Client: The target is a bacterial SEC-C domain-containing protein: MAASDPCPCGRGERFGSCCGAMHAGAEAPTAERLMRARYSAFVVGDADFLLASWHPGTRPDASEFELEADTKWLRLLVEATELGGPFDQTGTVTFAAIGRTSEGRFEQREHSRFLRGGSTGWQYVDGDSMD

The starting binder is a nanobody: EVQLQASGGGLVQPGGSLRLSCAASGIRYRILSTSWYRQAPGKQREVVATIRSDGSTNYQDSVEGRFTISRDMAKNTVYLQMNSLKPEDTAVYFCNALTLGQGRTIYWGQGTQVTVSS

Predicted complex (target, then binder):
Amino acid sequence: MAASDPCPCGRGERFGSCCGAMHAGAEAPTAERLMRARYSAFVVGDADFLLASWHPGTRPDASEFELEADTKWLRLLVEATELGGPFDQTGTVTFAAIGRTSEGRFEQREHSRFLRGGSTGWQYVDGDSMD
Amino acid sequence: EVQLQASGGGLVQPGGSLRLSCAASGIRYRILSTSWYRQAPGKQREVVATIRSDGSTNYQDSVEGRFTISRDMAKNTVYLQMNSLKPEDTAVYFCNALTLGQGRTIYWGQGTQVTVSS
Repeated sequence: MAASDPCPCGRGERFGSCCGAMHAGAEAPTAERLMRARYSAFVVGDADFLLASWHPGTRPDASEFELEADTKWLRLLVEATELGGPFDQTGTVTFAAIGRTSEGRFEQREHSRFLRGGSTGWQYVDGDSMD
Repeated sequence: EVQLQASGGGLVQPGGSLRLSCAASGIRYRILSTSWYRQAPGKQREVVATIRSDGSTNYQDSVEGRFTISRDMAKNTVYLQMNSLKPEDTAVYFCNALTLGQGRTIYWGQGTQVTVSS
């Protein structure tokens, strides 16, 4: 994915000045921005960013973790946030992501939990599937 | 912490049988499928059998009719019953789970050695 491509997270910015900047080392300013950067990491296959932005208490072992290769991600819709702002220590994001595999189109919905911290600014803890 | 534990390997004679077990713990996400893979020395890891959440299964051509994948939902365990074993079945066998959580992700277990020799 080129820096000049539209960012897959759907904020209307170019990848290099949006999620790509966070993949390159910029801190996420909010939980929502981290969630969007993680979605874009799934789109581009950046497993290192996913592991780095995962809370240490819930992070999988790198040798046991792999991204599924059959998925083409089509759209991200951020449906709600709770806290997760510049002065908060915790936050949640509810989203729907639409994808396609060799078996057809699917929708993933999750209520994701985040904590402020780490080199990425915010870290993903875990979430509940909504479907 | 997510863990898949593969066990049940060993040394058997050609024509023998083994049952491998893949016990899952710590997975809080929905499991879409569980697969058995094997890797012989100097070769790439290859899929052997898959069982999906709806119970459907797929097998590699070379093992179909000899191997059966099944699951025990109460024990959170998937089995690979391997019958009519051949020397070419010798490999390290691994299990994995495809989950639907933060994205679509695969978690791998440690391998168990199966050796078929006379």

What does the site look like?

Consultant: All structures and binding outcomes here are computed, not measured. Numbering is sequential along each chain, without an antibody scheme. The binder's CDR3 loop and adjoining Trp108 pair backbone to backbone with target Glu64, Glu66 and Glu68, while binder Gln102 reaches target Arg38, Phe42 and Tyr124. CDR1 and CDR2 add polar contacts. Each mutant derives from the best design so far, the parent.

Client: Take L98A/G101P/R104L/T105V, in CDR3. Leu98 and Arg104 contact target Glu68, Gly101 hydrogen-bonds to target Gln108, and Thr105 rests on target Phe42 and Phe65.

Consultant: It is far inferior by the score, with no reliable pose. Proline may distort the loop, but the changes cannot be separated.

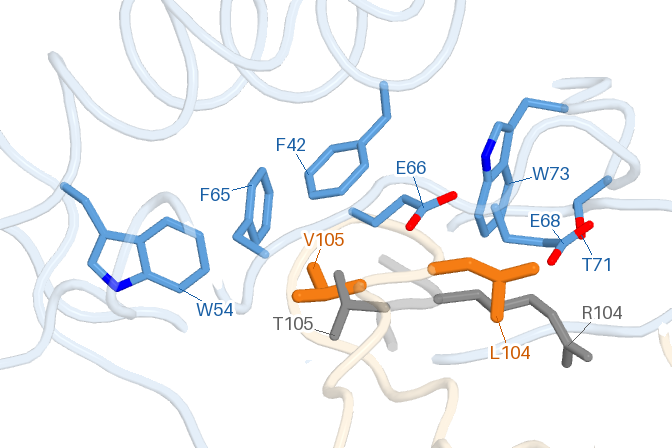
R104L/T105V near target Phe42, Phe65 and Glu68, with old side chains gray, new ones orange and target residues blue. In every panel, a dashed line is a polar contact in that particular model; the text follows the consensus of the predictions, so the two can differ.

Client: What about G103K/T105L? Gly103 grazes target Phe42, Trp73 and Gln108; Thr105 meets target Phe42 and Phe65.

Consultant: The pair is computed to be strongly unfavorable, and placement is uncertain. Lysine's charge may suit these aromatic surroundings poorly.

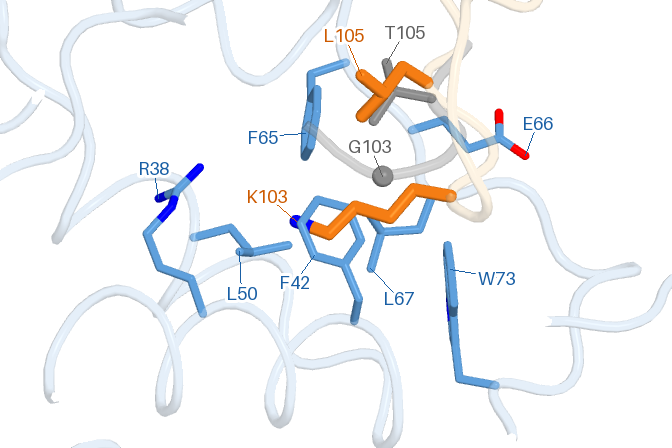
G103K/T105L near target Phe42, Phe65 and Trp73.

Client: And L100R/G103Y? Leu100 lies against target Gln108, which Gly103 brushes.

Consultant: This mutant is inferior by the score. Without a dependable pose, contacts cannot explain why.

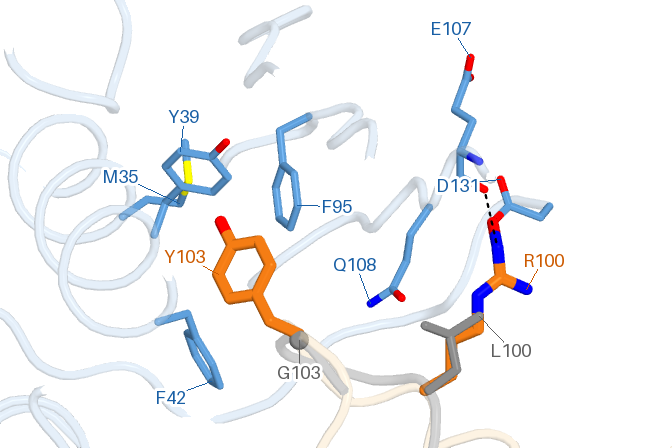
L100R/G103Y near target Tyr39, Phe42 and Gln108.

Client: Consider R52E/G101L/I106P/Y107S. Arg52, in CDR2, forms a salt bridge with target Glu103. Gly101 and Ile106 bond to target Gln108 and Glu66 respectively, and Tyr107 covers target Pro60 and Phe65.

Consultant: It is far inferior by the score and finds no clear placement. Glutamate could repel target Glu103, and proline lacks the amide hydrogen used in strand pairing.

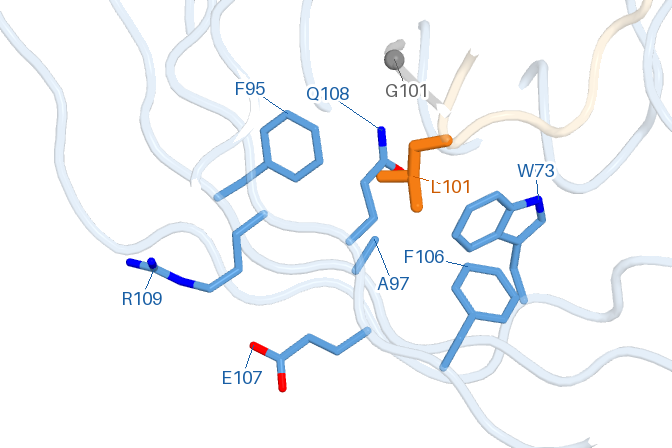
G101L near target Trp73, Phe95 and Gln108.

Client: How does L98D/L100F/G101D/I106V fare? Leu98 and Ile106 touch target Glu68; Leu100 and Gly101 meet target Gln108.

Consultant: These changes are computed to be very unfavorable, leaving the pose unresolved. Added negative charge plausibly conflicts with the site's glutamates.

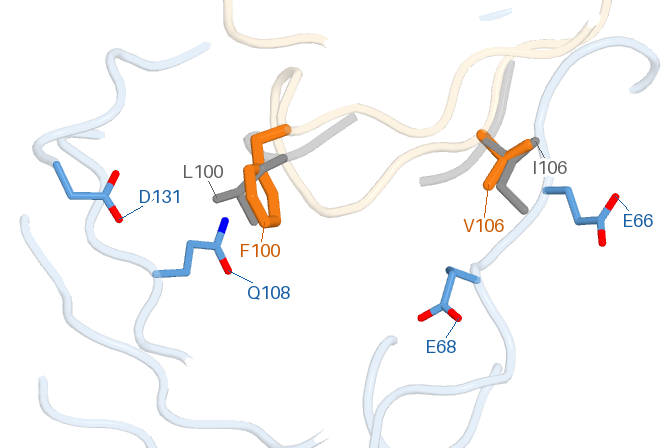
L100F/I106V near target Glu66, Glu68 and Gln108.

Client: What of G101D/G103S, replacing the glycines beside target Gln108?

Consultant: By the score it is far inferior. No trustworthy pose emerges; the loop may need glycine's small size or flexibility.

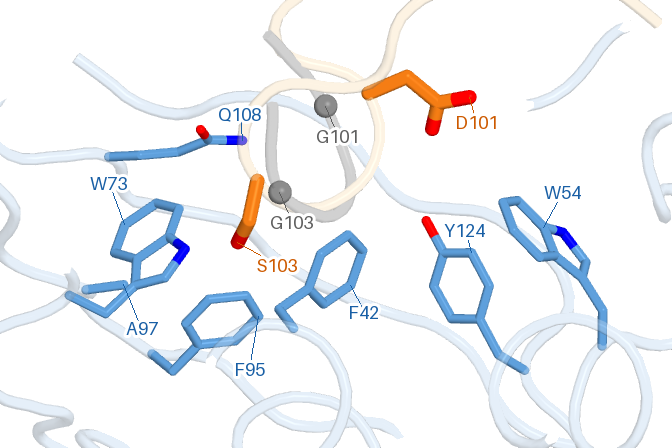
G101D/G103S near target Phe42, Trp73 and Gln108.

Client: In R28L/R104L/T105W/I106V, CDR1's Arg28 starts out grazing target Asp128. Arg104 makes a salt bridge to target Glu68, Thr105 meets target Phe42 and Phe65, and Ile106 lies on target Glu66 and Glu68.

Consultant: It is about level by the score, so the parent stays. Trp105 reaches further, to target Trp54 and Leu67. Leu104 and Val106 keep their backbone bonds, but the salt bridge and Ile106's packing disappear. Gains may offset losses.

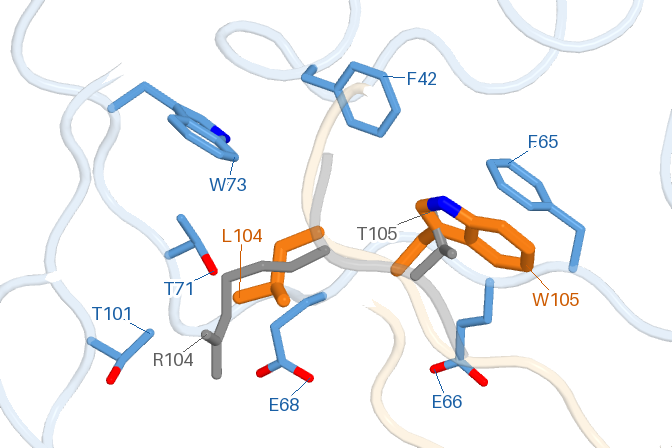
R104L/T105W near target Phe42, Phe65 and Glu68.

Client: And Y29F/L100A? Tyr29, in CDR1, hydrogen-bonds to target Tyr124, and Leu100 leans on target Gln108.

Consultant: This is far superior by the score and becomes the parent. Phe29 settles against target Glu110, Gly127, Asp128 and Ser129, while Ala100 makes only glancing contact. Binder Gln102 gains a hydrogen bond to target Ser112, though Arg104 loses its salt bridge. Dropping the hydroxyl may let the ring seat better, but neither change is isolated.

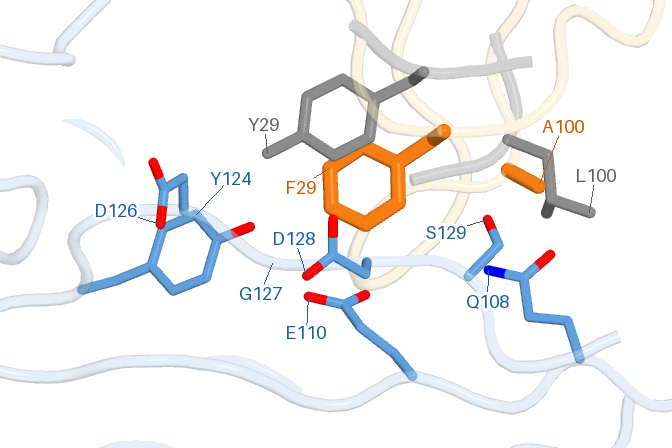
Y29F/L100A near target Gln108, Glu110, Tyr124 and Gly127.

Client: Take R30I/T34S/D54S/T105V. Arg30 bonds to target Ser129 and Asp131, Thr34 and Asp54 have no lasting target contact, and Thr105 now rests on target Phe65.

Consultant: The set is computed to be favorable and is carried forward. Ile30 gives up the salt bridge to target Asp131 but keeps its backbone bond to target Ser129 and adds packing there. Val105 touches target Phe42 and Phe65. Swapping hydroxyl for methyl probably suits those rings, although the other changes may contribute.

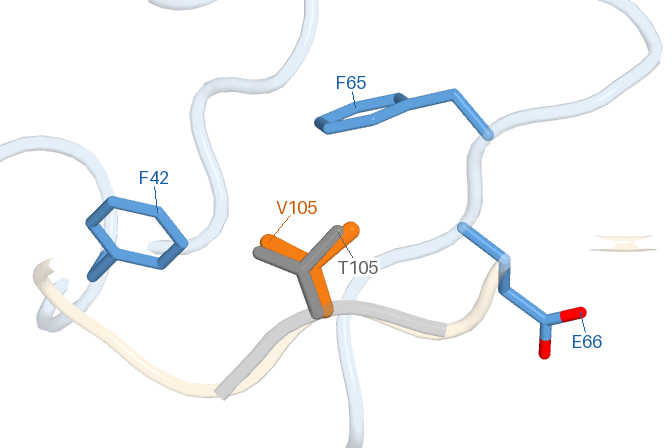
T105V near target Phe42, Phe65 and Glu66.

Client: What about R28V/G101Y? Arg28 now touches target Asp126 and forms a salt bridge with Asp128; Gly101 skims target Phe42, Gln108 and Glu110.

Consultant: The mutant is far inferior by the score. Tyr101 reaches target Trp54 and Tyr124, but Val28 loses contact and Ile30's bond to target Ser129 goes. A loosened CDR1 may outweigh the new packing.

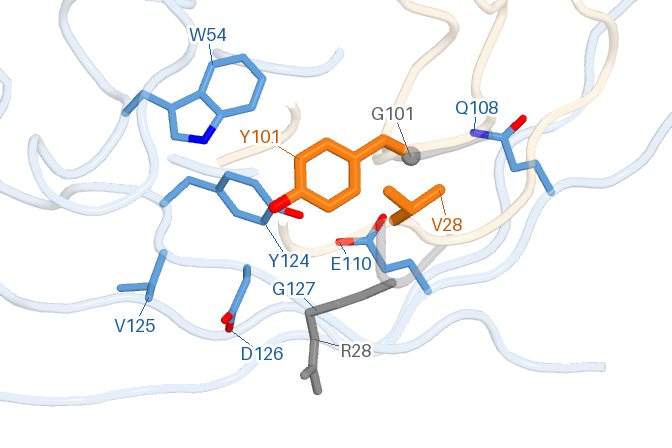
R28V/G101Y near target Trp54, Tyr124 and Asp126.

Client: And R104L/I106L? Arg104 lies along target Glu68, Trp73 and Phe106 and hydrogen-bonds to Gln108. Binder Ile106 pairs with target Glu66.

Consultant: This is computed to be highly unfavorable, with no settled pose. Losing arginine's reach may matter, though Leu104 is tolerated in the earlier mutant containing Trp105.

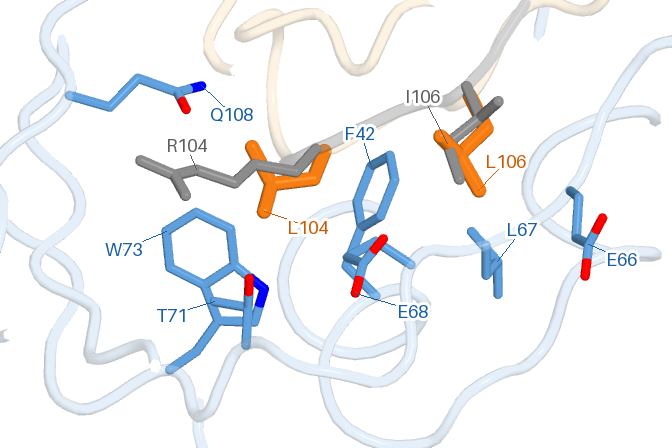
R104L/I106L near target Glu66, Glu68 and Trp73.

Client: Consider R28N/I30V/A100V/G103Y. Arg28 and Ile30 hold target Asp128 and Ser129; Ala100 and the Gly103 backbone contact target Gln108.

Consultant: By the score, it is far inferior. Tyr103 enters among target Tyr39, Phe42, Trp73, Phe95 and Ala97, but binder Gln102 loses contacts with target Arg38 and Ser112, and Asn28 and Val30 largely disengage. The ring may displace its neighbor.

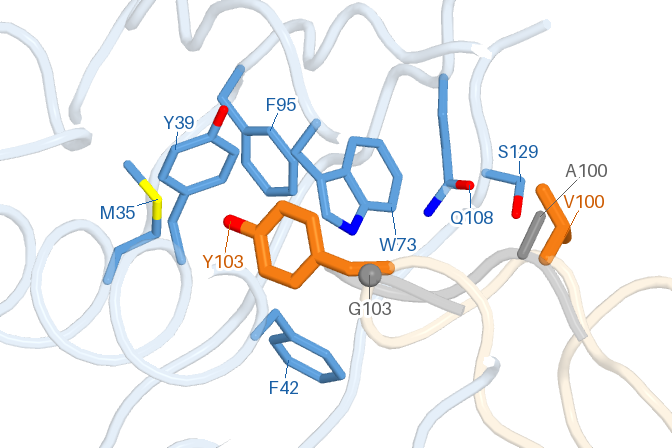
A100V/G103Y near target Tyr39, Trp73 and Gln108.

Client: How about A100Q/G101N/G103Y/Y107I? The alanine and glycines border target Gln108, and Tyr107 sits on target Pro60.

Consultant: The combination is computed to be strongly unfavorable. Tyr103 fills the same aromatic pocket, Gln100 bonds to target Ser129, Asn101 meets target Trp54, and Ile107 retains target Pro60. Binder Phe29 and Ile30 lose contacts, suggesting that a bulkier CDR3 unseats CDR1.

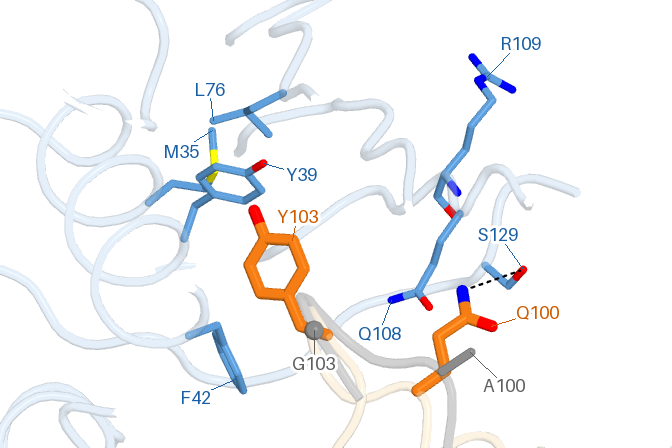
A100Q/G103Y near target Tyr39, Gln108 and Ser129.

Client: And R104V/I106V, where the parent pairs with target Glu68 and Glu66?

Consultant: It is far inferior by the score and cannot be placed reliably. Since Val106 appears in the earlier level mutant, shortening Arg104 is the likelier cause, though the backgrounds differ.

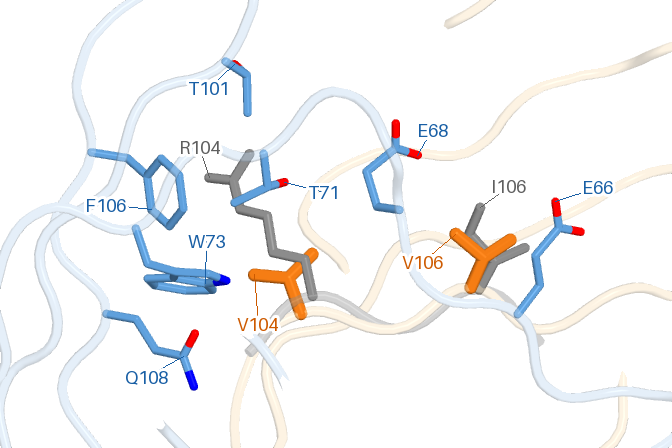
R104V/I106V near target Glu66, Glu68 and Phe106.

Client: Take R28N/L98A/Q102F/G103L. Arg28, Leu98 and Gly103 contact target Asp128, Glu68 and Gln108 respectively. Gln102 hydrogen-bonds to target Arg38 and Ser112 amid aromatic rings.

Consultant: It is computed to be very unfavorable, without a credible pose. Adjacent phenylalanine and leucine may overfill the pocket.

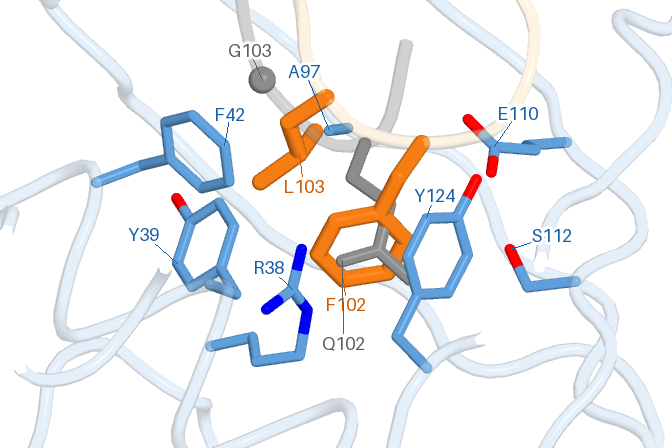
Q102F/G103L near target Arg38, Phe42 and Tyr124.

Client: What of A100P/Q102I? Ala100 touches target Gln108. Besides its hydrogen bonds, Gln102 lies against target Arg38, Phe42, Phe95 and Tyr124.

Consultant: This mutant is superior by the score and becomes the parent. Ile102 sheds the side-chain hydrogen bonds, keeps the packing and adds target Met35 and Tyr39. Pro100 stays on target Gln108, and Gly101 gains a backbone bond to target Glu110. The pocket probably prefers a nonpolar occupant, and proline may steady the loop; their shares are unknown.

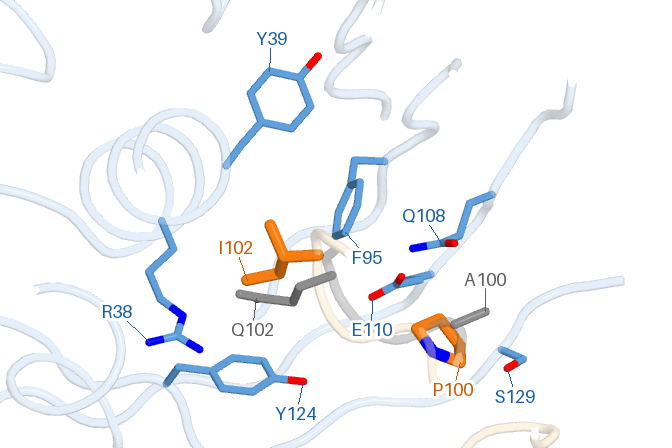
A100P/Q102I near target Tyr39, Phe95 and Gln108.

Client: And F29L/R52L? Phe29 covers target Glu110 and Gly127 through Ser129; Arg52 pairs with target Glu103.

Consultant: Together they are computed to be strongly unfavorable, and the pose is uncertain. Losing the flat ring, the salt bridge or both could be responsible.

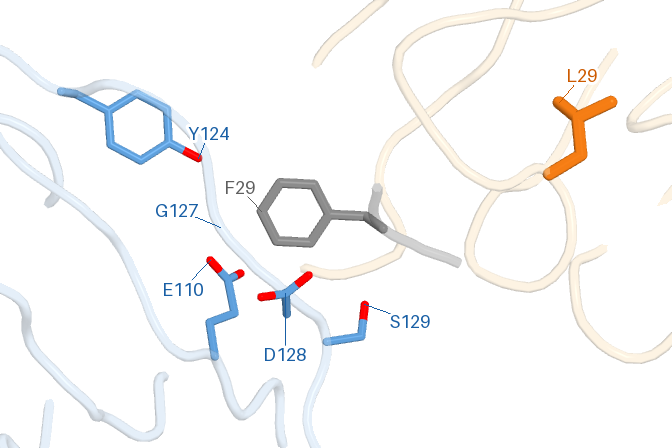
F29L near target Glu110, Gly127 and Ser129.

Client: How does F29A/R104I fare? Phe29 covers that same patch, and Arg104 spans target Glu68, Trp73, Phe106 and Gln108.

Consultant: It is far inferior by the score. The binder shifts, Ala29 scarcely reaches target Gly127, and Arg28 leaves the target's aspartates. Ile104 keeps the packing but not the hydrogen bonds. Both original side chains may help hold the orientation.

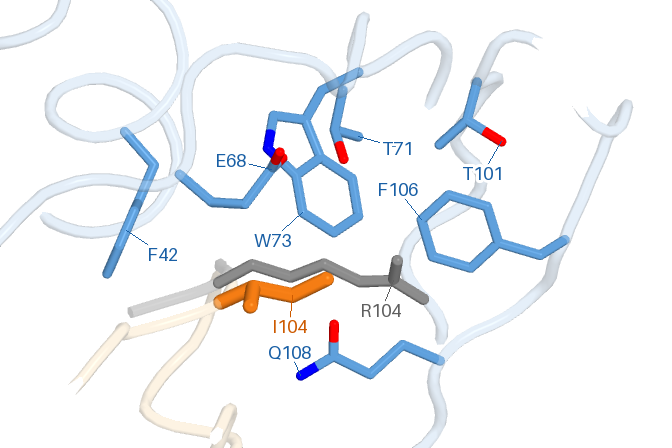
R104I near target Glu68, Trp73 and Phe106.

Client: Which design is best overall?

Consultant: The one carrying Y29F/R30I/T34S/D54S/L100P/Q102I/T105V, which has a confidently predicted interface and is far superior to the start by the score: EVQLQASGGGLVQPGGSLRLSCAASGIRFIILSSSWYRQAPGKQREVVATIRSSGSTNYQDSVEGRFTISRDMAKNTVYLQMNSLKPEDTAVYFCNALTPGIGRVIYWGQGTQVTVSS

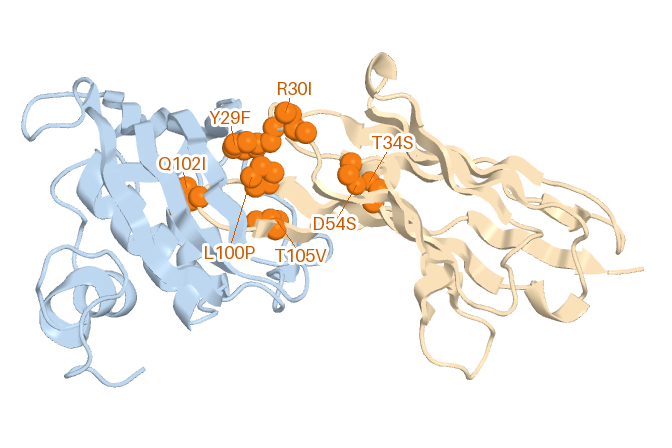
The final complex, with the target pale blue, the binder pale orange and side chains that differ from the start as orange spheres.

Client: What does this target want from a binder?

Consultant: The predictions favor a CDR3 whose backbone pairs with target Glu66, Glu68, Gln108 and Glu110, presenting branched nonpolar side chains: Ile102 in the pocket around target Tyr39 and Phe95, and Val105 against target Phe42 and Phe65. They favor compact proline or alanine at binder position 100, glycines at 101 and 103, and a long Arg104 across target Trp73 and Phe106. Outside CDR3, they favor Phe29's ring against target Gly127 through Ser129, with Arg28 and Arg52 facing target Asp128 and Glu103.

They disfavor mutants that replace those glycines, add acidic residues near the target's glutamates or remove the ring at binder position 29, and extra CDR3 packing does not pay when CDR1 loses its hold. Because every mutant combines changes, each single-position preference remains an inference.